# Mutating a minibinder against a DUF393 domain-containing protein

The surface covered by this 75-residue helical minibinder belonged to a DUF393 domain-containing protein from Actinomycetota. It consisted of strands bearing small, aliphatic and aromatic side chains, flanked by helices and loops that offered charges and exposed backbone.

Target sequence: MSAILITDGNCAFCQRTAAKLANIVSKGWANVPSTELAESYGLTAEQLAQSVWLIEFAGAEVNKYRGAKAVGKVLRMRGGLWGAVGWLTFIPPTSWVAAGLYRLVANNRKFFSRFV

Starting binder: PSPEILKVLQEAHKDAIELVDEAEENGMSPKEVEKLLKKVEAKLKKYKKKGGKEAKKAVKDFEKFREALLKQYAA

Predicted structure:
Amino acid sequence: MSAILITDGNCAFCQRTAAKLANIVSKGWANVPSTELAESYGLTAEQLAQSVWLIEFAGAEVNKYRGAKAVGKVLRMRGGLWGAVGWLTFIPPTSWVAAGLYRLVANNRKFFSRFV
Amino acid sequence: PSPEILKVLQEAHKDAIELVDEAEENGMSPKEVEKLLKKVEAKLKKYKKKGGKEAKKAVKDFEKFREALLKQYAA
């Protein structure tokens, strides 16, 4: 399985959190902080500024995941306990909570950067 | 960007990710990985004579992509 997490290169918080995710899930994906890459997959700079996006190469198909589900899909690649956490981001009602938490953190990056 | 150039670039992205995964499995050095990624980049560069300005953008996109992959691989 191969995936690319597309992130905002101008967001230090985003880069630090992606690095921590890489410590949990070390294989199968890469963090690429590139607006040009996002445009290659039909994503705008505004969309990338608001959330991260995961591009998953699933055989002949290319799947896109946004925000909490992008992070959750990477965790699903890990499996085990982290895989279970990843699945919760896809299943209501925990997916609603995960999406809400993602947006809370994304809208308050200065405050939360103290913990990353 | 034209659909043809975009498709070639997306295929190059996919090939590069798969290549890095295999390289990590085989314990390759970052320099060896960079050499392999530049081979993928060279294939894309051959295409740029057909694509002009859009192909130049695609090659520049891939250069940034390669740098990001190597930084993560070497970490």

Every structure here, and every gain, loss or tie, was estimated by computation rather than measured. Each candidate was made by mutating the working design, the best binder up to that point. Residues belong to the binder unless identified as the target's.

## Gln10His, Glu24Arg and Glu25Asp

In helix 1, Gln10 hydrogen-bonded to the backbone of target Ser40 and lay against target Tyr41. Glu24 rested on target Lys27, which Glu25 only grazed. The triple mutant was predicted to perform far better than the start and became the working design.

His10 kept the glutamine's contacts, Arg24 brushed target Ser26, and Asp25 formed a salt bridge with target Lys27. That charge pairing may have helped, although no mutation was tested alone.

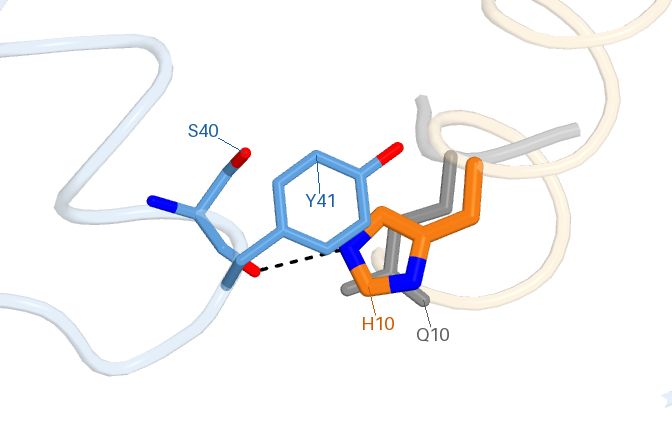
Gln10His beside target Ser40 and Tyr41, with the old side chain gray, the new one orange and target residues blue. These views use one predicted model apiece and draw its polar contacts as dashes; a bond that most other predictions lack is treated as absent in the text.

## Lys14Glu

Lys14, in helix 1, lay against target Phe57 and hydrogen-bonded to the backbone of target Gly59. Predicted affinity with Lys14Glu trailed far behind that of the working design, so lysine stayed.

Glu14 touched target Ser2 and Phe57 but lost the hydrogen bond, plausibly because a carboxylate cannot donate one. Leu6 and His10 also let go of target Ser40, and new contacts around the target's Ala60 loop apparently did not compensate.

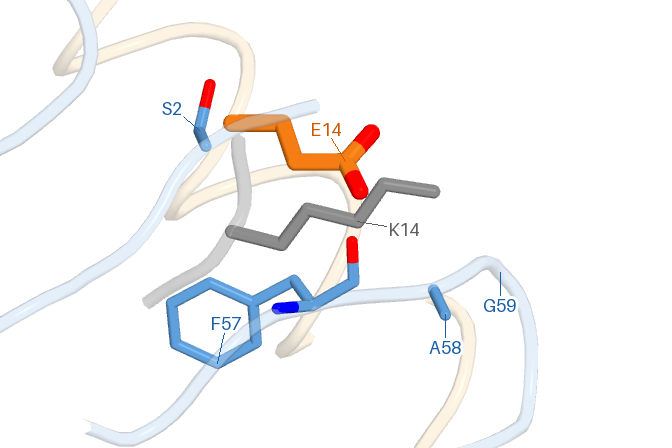
Lys14Glu with target Ser2, Phe57 and Gly59.

## His13Met

His13, in helix 1, sat against target Ile4, Leu37 and Tyr41, hydrogen-bonding to the tyrosine. For His13Met the prediction was improved binding, and the mutation was carried forward.

The binder shifted: Met13 settled on target Phe57, while Leu6 and Lys7 reached the target loop around Ala60. A flexible, nonpolar side chain may suit that aromatic ring, though the gain could also reflect the new placement as a whole.

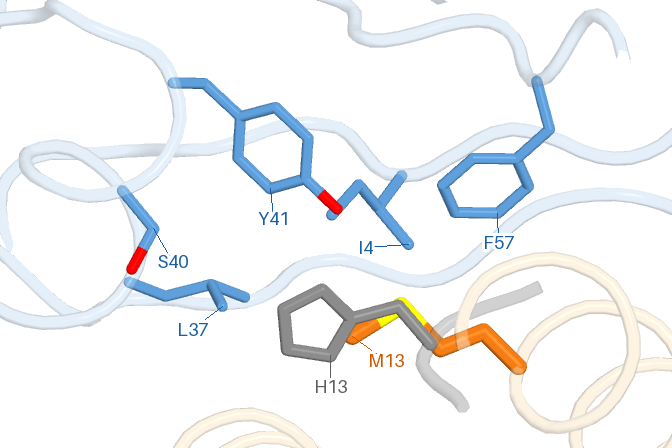
His13Met among target Ile4, Leu37, Tyr41 and Phe57.

## Glu18Tyr

Glu18, in helix 1, made only glancing contact with target Ser2. Glu18Tyr was predicted to leave binding about the same and was not kept. The tyrosine found no lasting partner, suggesting that its ring added bulk outside the interface.

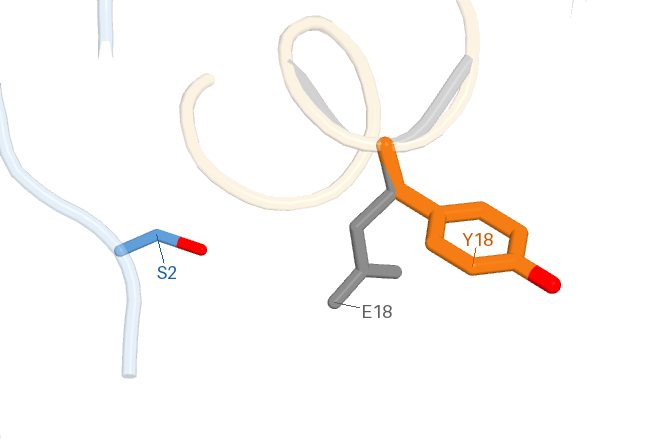
Glu18Tyr near target Ser2.

## Met13Leu and Gln72His

Met13 rested on target Phe57, while Gln72, in helix 3, lay against target Asn31 and hydrogen-bonded to its backbone. With both mutations included, the binder was expected to underperform the working design by a wide margin, and neither was kept.

Leu13 still reached target Phe57, but His72 merely brushed target Asn31, and His10 no longer rested on target Tyr41. The lost backbone bond was one plausible cause, and leucine's branched shape another.

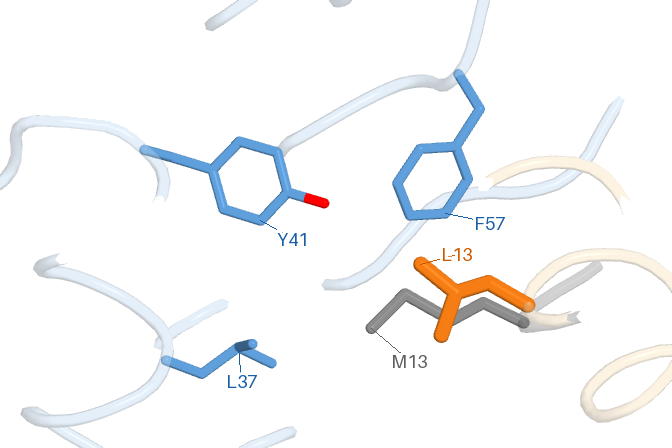
Met13Leu with target Leu37, Tyr41 and Phe57.

## Lys57Glu and Gln72His

In helix 3, Lys57 touched and hydrogen-bonded to target Ser40, and Gln72 held the backbone of target Asn31. This candidate performed worse than the working design in the prediction and was dropped.

Glu57 had no stable contact, and His72 leaned on target Ala30 without the backbone bond. Each mutation removed a hydrogen bond, so either could have been responsible.

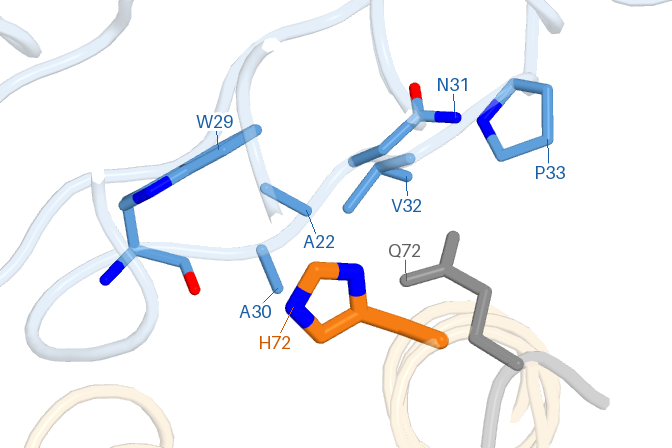
Gln72His with target Ala22, Trp29, Ala30 and Asn31.

## Lys7Arg

Lys7, early in helix 1, lay across target Gly59 and Ala60. The computed affinity with Lys7Arg roughly equalled that of the working design, which kept its lysine. Arginine covered the same loop residues, so either long, positive side chain seemed adequate.

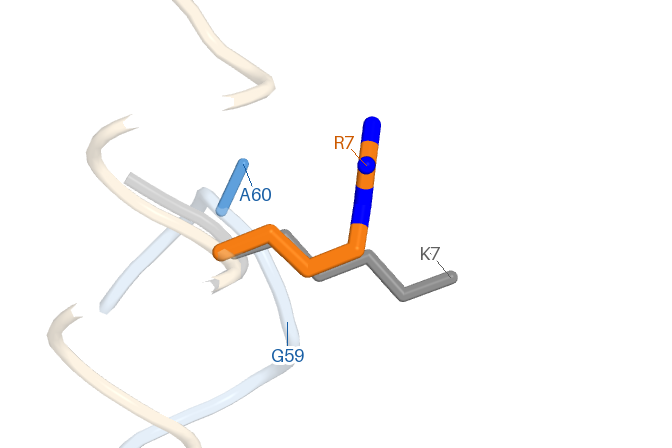
Lys7Arg beside target Gly59 and Ala60.

## Lys64Val and Ala75Gln

Lys64, in helix 3, grazed target Ser34, and the terminal Ala75 had no regular partner. The pair was predicted to improve binding, and both mutations entered the working design.

Val64 lightly touched target Val32, Ser34 and Glu36, while Gln75 made no persistent contact in this model. Such faint contacts did not explain the gain.

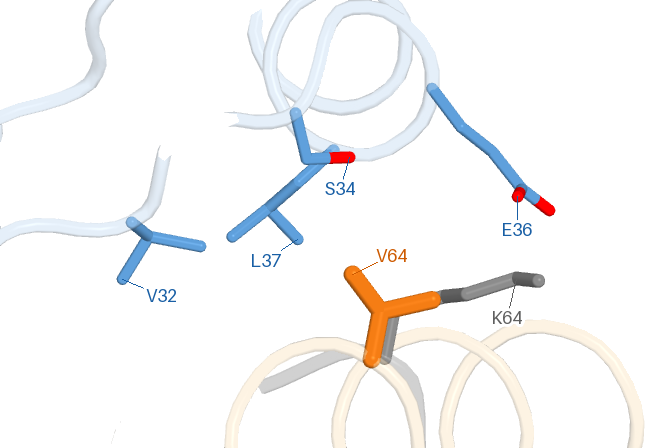
Lys64Val with target Val32, Ser34, Glu36 and Leu37.

## Lys7Leu, His10Lys and Gln72His

Lys7 covered target Gly59 and Ala60. His10 nestled among target Tyr41, Phe57 and Ala60, hydrogen-bonding to the tyrosine and the target's Gly59 backbone, and Gln72 bonded to target Asn31. Together the mutations were predicted to make a much poorer binder and were discarded.

Leu7 lost the loop, and Lys10 kept target Phe57 and Gly59 but gave up the tyrosine. His72 bonded to the backbone of target Trp29 instead. A looser hold by helix 1 probably contributed, though the three effects could not be separated.

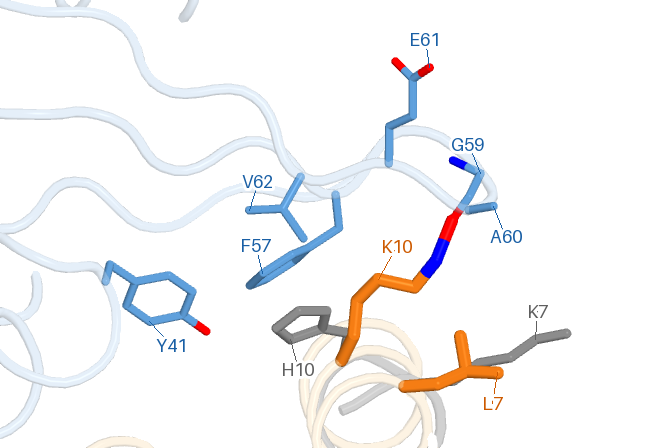
His10Lys and Lys7Leu with target Tyr41, Phe57, Gly59 and Ala60.

## Lys38Asp

Lys38, in helix 2, had no lasting contact with the target. With Lys38Asp in place, the binder was expected to track the working design closely, and the mutation was not adopted. Asp38 also lacked a partner, which probably explained why reversing the charge mattered so little.

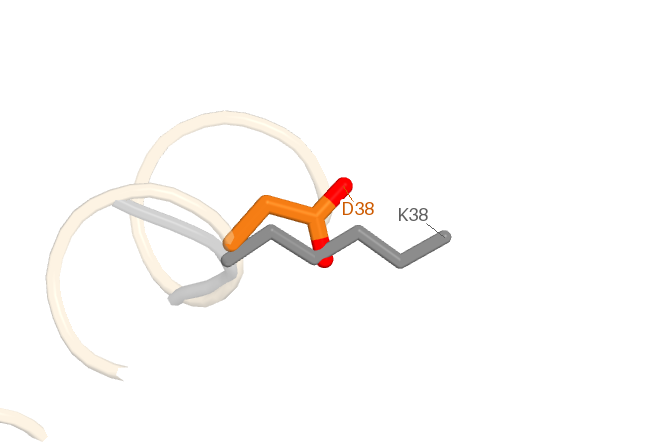
Lys38Asp, with no target residue near enough to draw.

## Lys14Arg, Arg24Ile and Asp25Glu

Along helix 1, Lys14 now touched target Ser2, Arg24 hydrogen-bonded to the backbone of target Ser26, and Asp25 paired with target Lys27. The candidate's modelled performance was on par with the working design, which stayed as it was.

Arg14 and Glu25 preserved their predecessors' charges and partners. Ile24 lost the backbone bond, and His10 lost some contact. Those interactions may have been dispensable, or their loss offset by the other mutations.

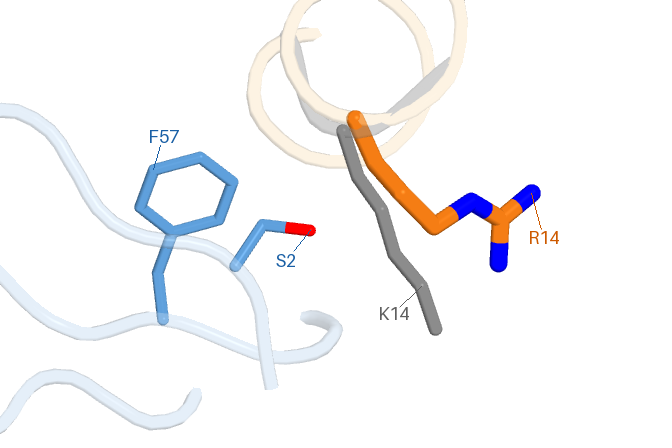
Lys14Arg near target Ser2 and Phe57.

## Lys14Ser, Asp61Ala and Gln72Leu

Lys14 contacted target Ser2. In helix 3, Asp61 lay against target Leu37 and hydrogen-bonded to target Ser40, while Gln72 bonded to target Asn31. Predicted affinity fell far short of the working design's, and the mutations were set aside.

Ser14 gained a hydrogen bond to target Ser2, but Ala61 only skimmed target Leu37 and Leu72 disengaged. Leu6 and Lys7 also left the target's Ala60 loop. Alanine and leucine side chains cannot hydrogen-bond, so the loss of polar anchors on helix 3 was a likely factor.

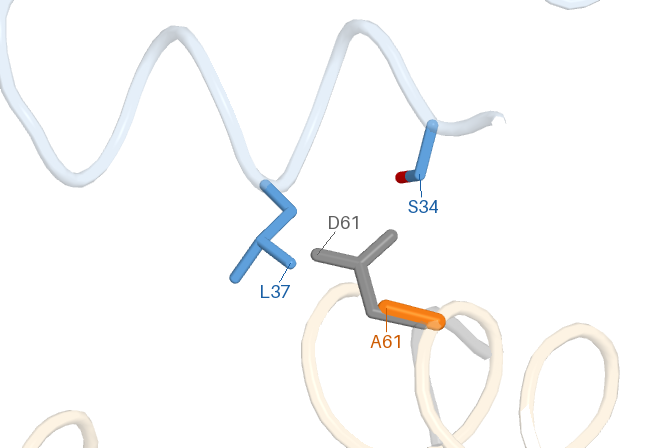
Asp61Ala with target Ser34 and Leu37, the old binder superimposed on the new pose.

## Pro30Val

Pro30, in helix 2, made no sustained contact with the target. The prediction for Pro30Val was essentially unchanged binding, and proline remained. Valine made none either, consistent with a position away from the interface.

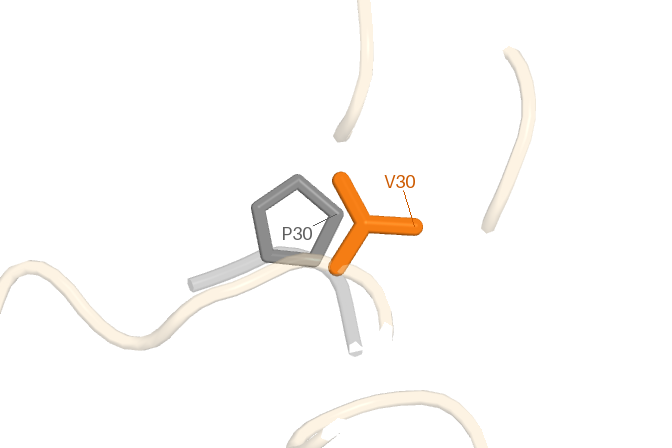
Pro30Val, with no target residue within drawing range.

## Asp15Glu and Ile17Phe

In helix 1, Asp15 lacked a regular partner, while Ile17 rested on target Gly28 and Trp29. The two mutations were predicted to yield a better binder and were carried forward.

Glu15 remained unengaged, whereas Phe17 spread over target Ser2, Gly28, Trp29 and Ala30. A broad ring can lie close to the backbone where neighbouring side chains are small, making Phe17 the likelier contributor, although the mutations came together and contacts elsewhere also moved.

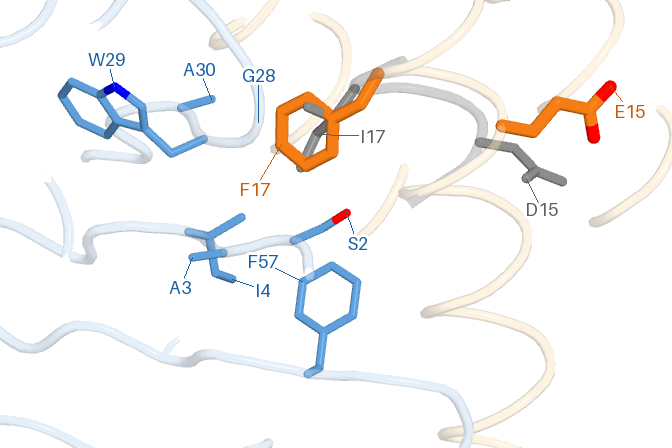
Ile17Phe and Asp15Glu with target Ser2, Gly28, Trp29 and Ala30.

## Phe17Leu and Leu69Pro

Phe17 covered that same patch, and Leu69, in helix 3, just reached target Ala30. Carrying both mutations, the binder was expected to bind far more weakly than the working design, so neither was retained.

Leu17 touched only target Trp29. Pro69 sat against target Ala30, but proline lacks the backbone hydrogen that helps hold a helix together. Reduced coverage, a strained helix or both could have caused the drop.

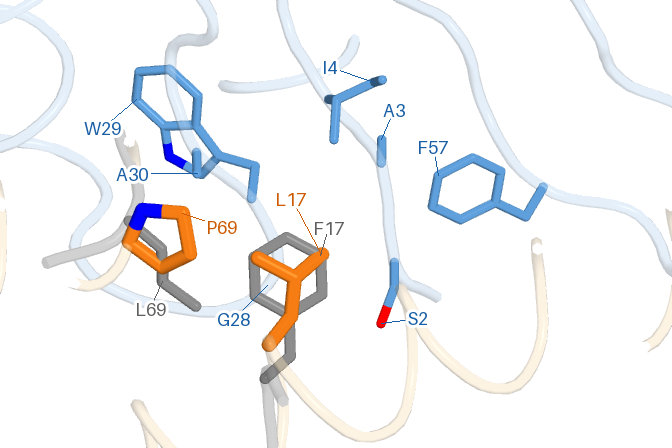
Phe17Leu and Leu69Pro with target Ser2, Gly28, Trp29 and Ala30.

## Phe17Met

Here Phe17, lying over target Ser2, Gly28, Trp29 and Ala30, was mutated alone. The methionine variant was predicted to perform worse than the working design, and phenylalanine stayed.

Met17 reached target Trp29 and Phe57 but left the rest of the patch, and Leu6, Lys7 and Arg24 lost contacts too. This supported the inference that the site favored a broad, flat ring over a flexible nonpolar chain.

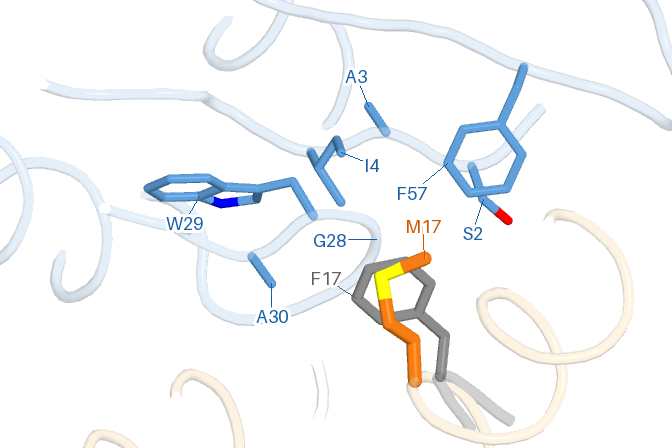
Phe17Met with target Ser2, Gly28, Trp29, Ala30 and Phe57.

## The final design

The best design combined Gln10His, His13Met, Asp15Glu, Ile17Phe, Glu24Arg, Glu25Asp, Lys64Val and Ala75Gln. It was predicted to bind far better than the start, and its interface was modelled with confidence.

Final binder: PSPEILKVLHEAMKEAFELVDEARDNGMSPKEVEKLLKKVEAKLKKYKKKGGKEAKKAVKDFEVFREALLKQYAQ

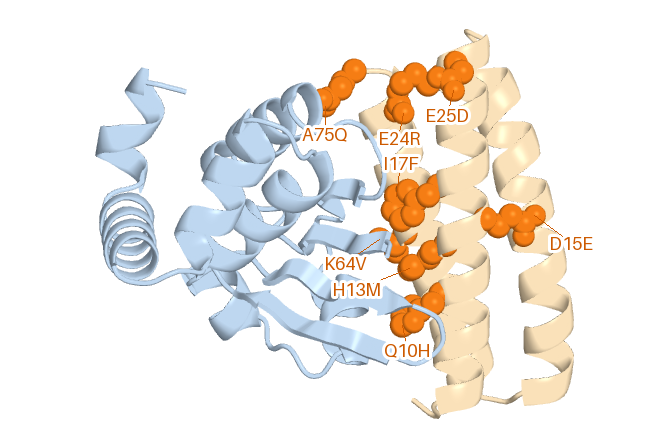
The final complex, with the target pale blue, the binder pale orange and side chains that differ from the start as orange spheres.

## What this target wants from a binder

On helix 1, the predictions favored a nonpolar center: methionine at position 13 against target Phe57, and phenylalanine at 17 across target Ser2 and Gly28 to Ala30. Single mutations supported both choices. Around them, His10 linked target Tyr41 and Gly59 through hydrogen bonds, and position 7 accepted lysine or arginine. A positive residue at 14 and an acid at 25 also appeared suitable, though neither held a steady contact in the final model.

On helix 3, the predictions favored side chains able to hydrogen-bond: Lys57 and Asp61 at target Ser40, and Gln72 at the backbone of target Trp29 and Asn31. Phe65 and Ala68, never varied, added nonpolar contact with target Ile4 and Val32, and Gln75 ultimately reached target Ala19 and Asn23.

The predictions argued against glutamate at 14 and against removing the ring at 17. Candidates that replaced His10, Lys57, Asp61 or Gln72, or put proline in helix 3, also lost ground, though always alongside other mutations. Mutations at the peripheral or distant positions 18, 30 and 38 offered no predicted benefit.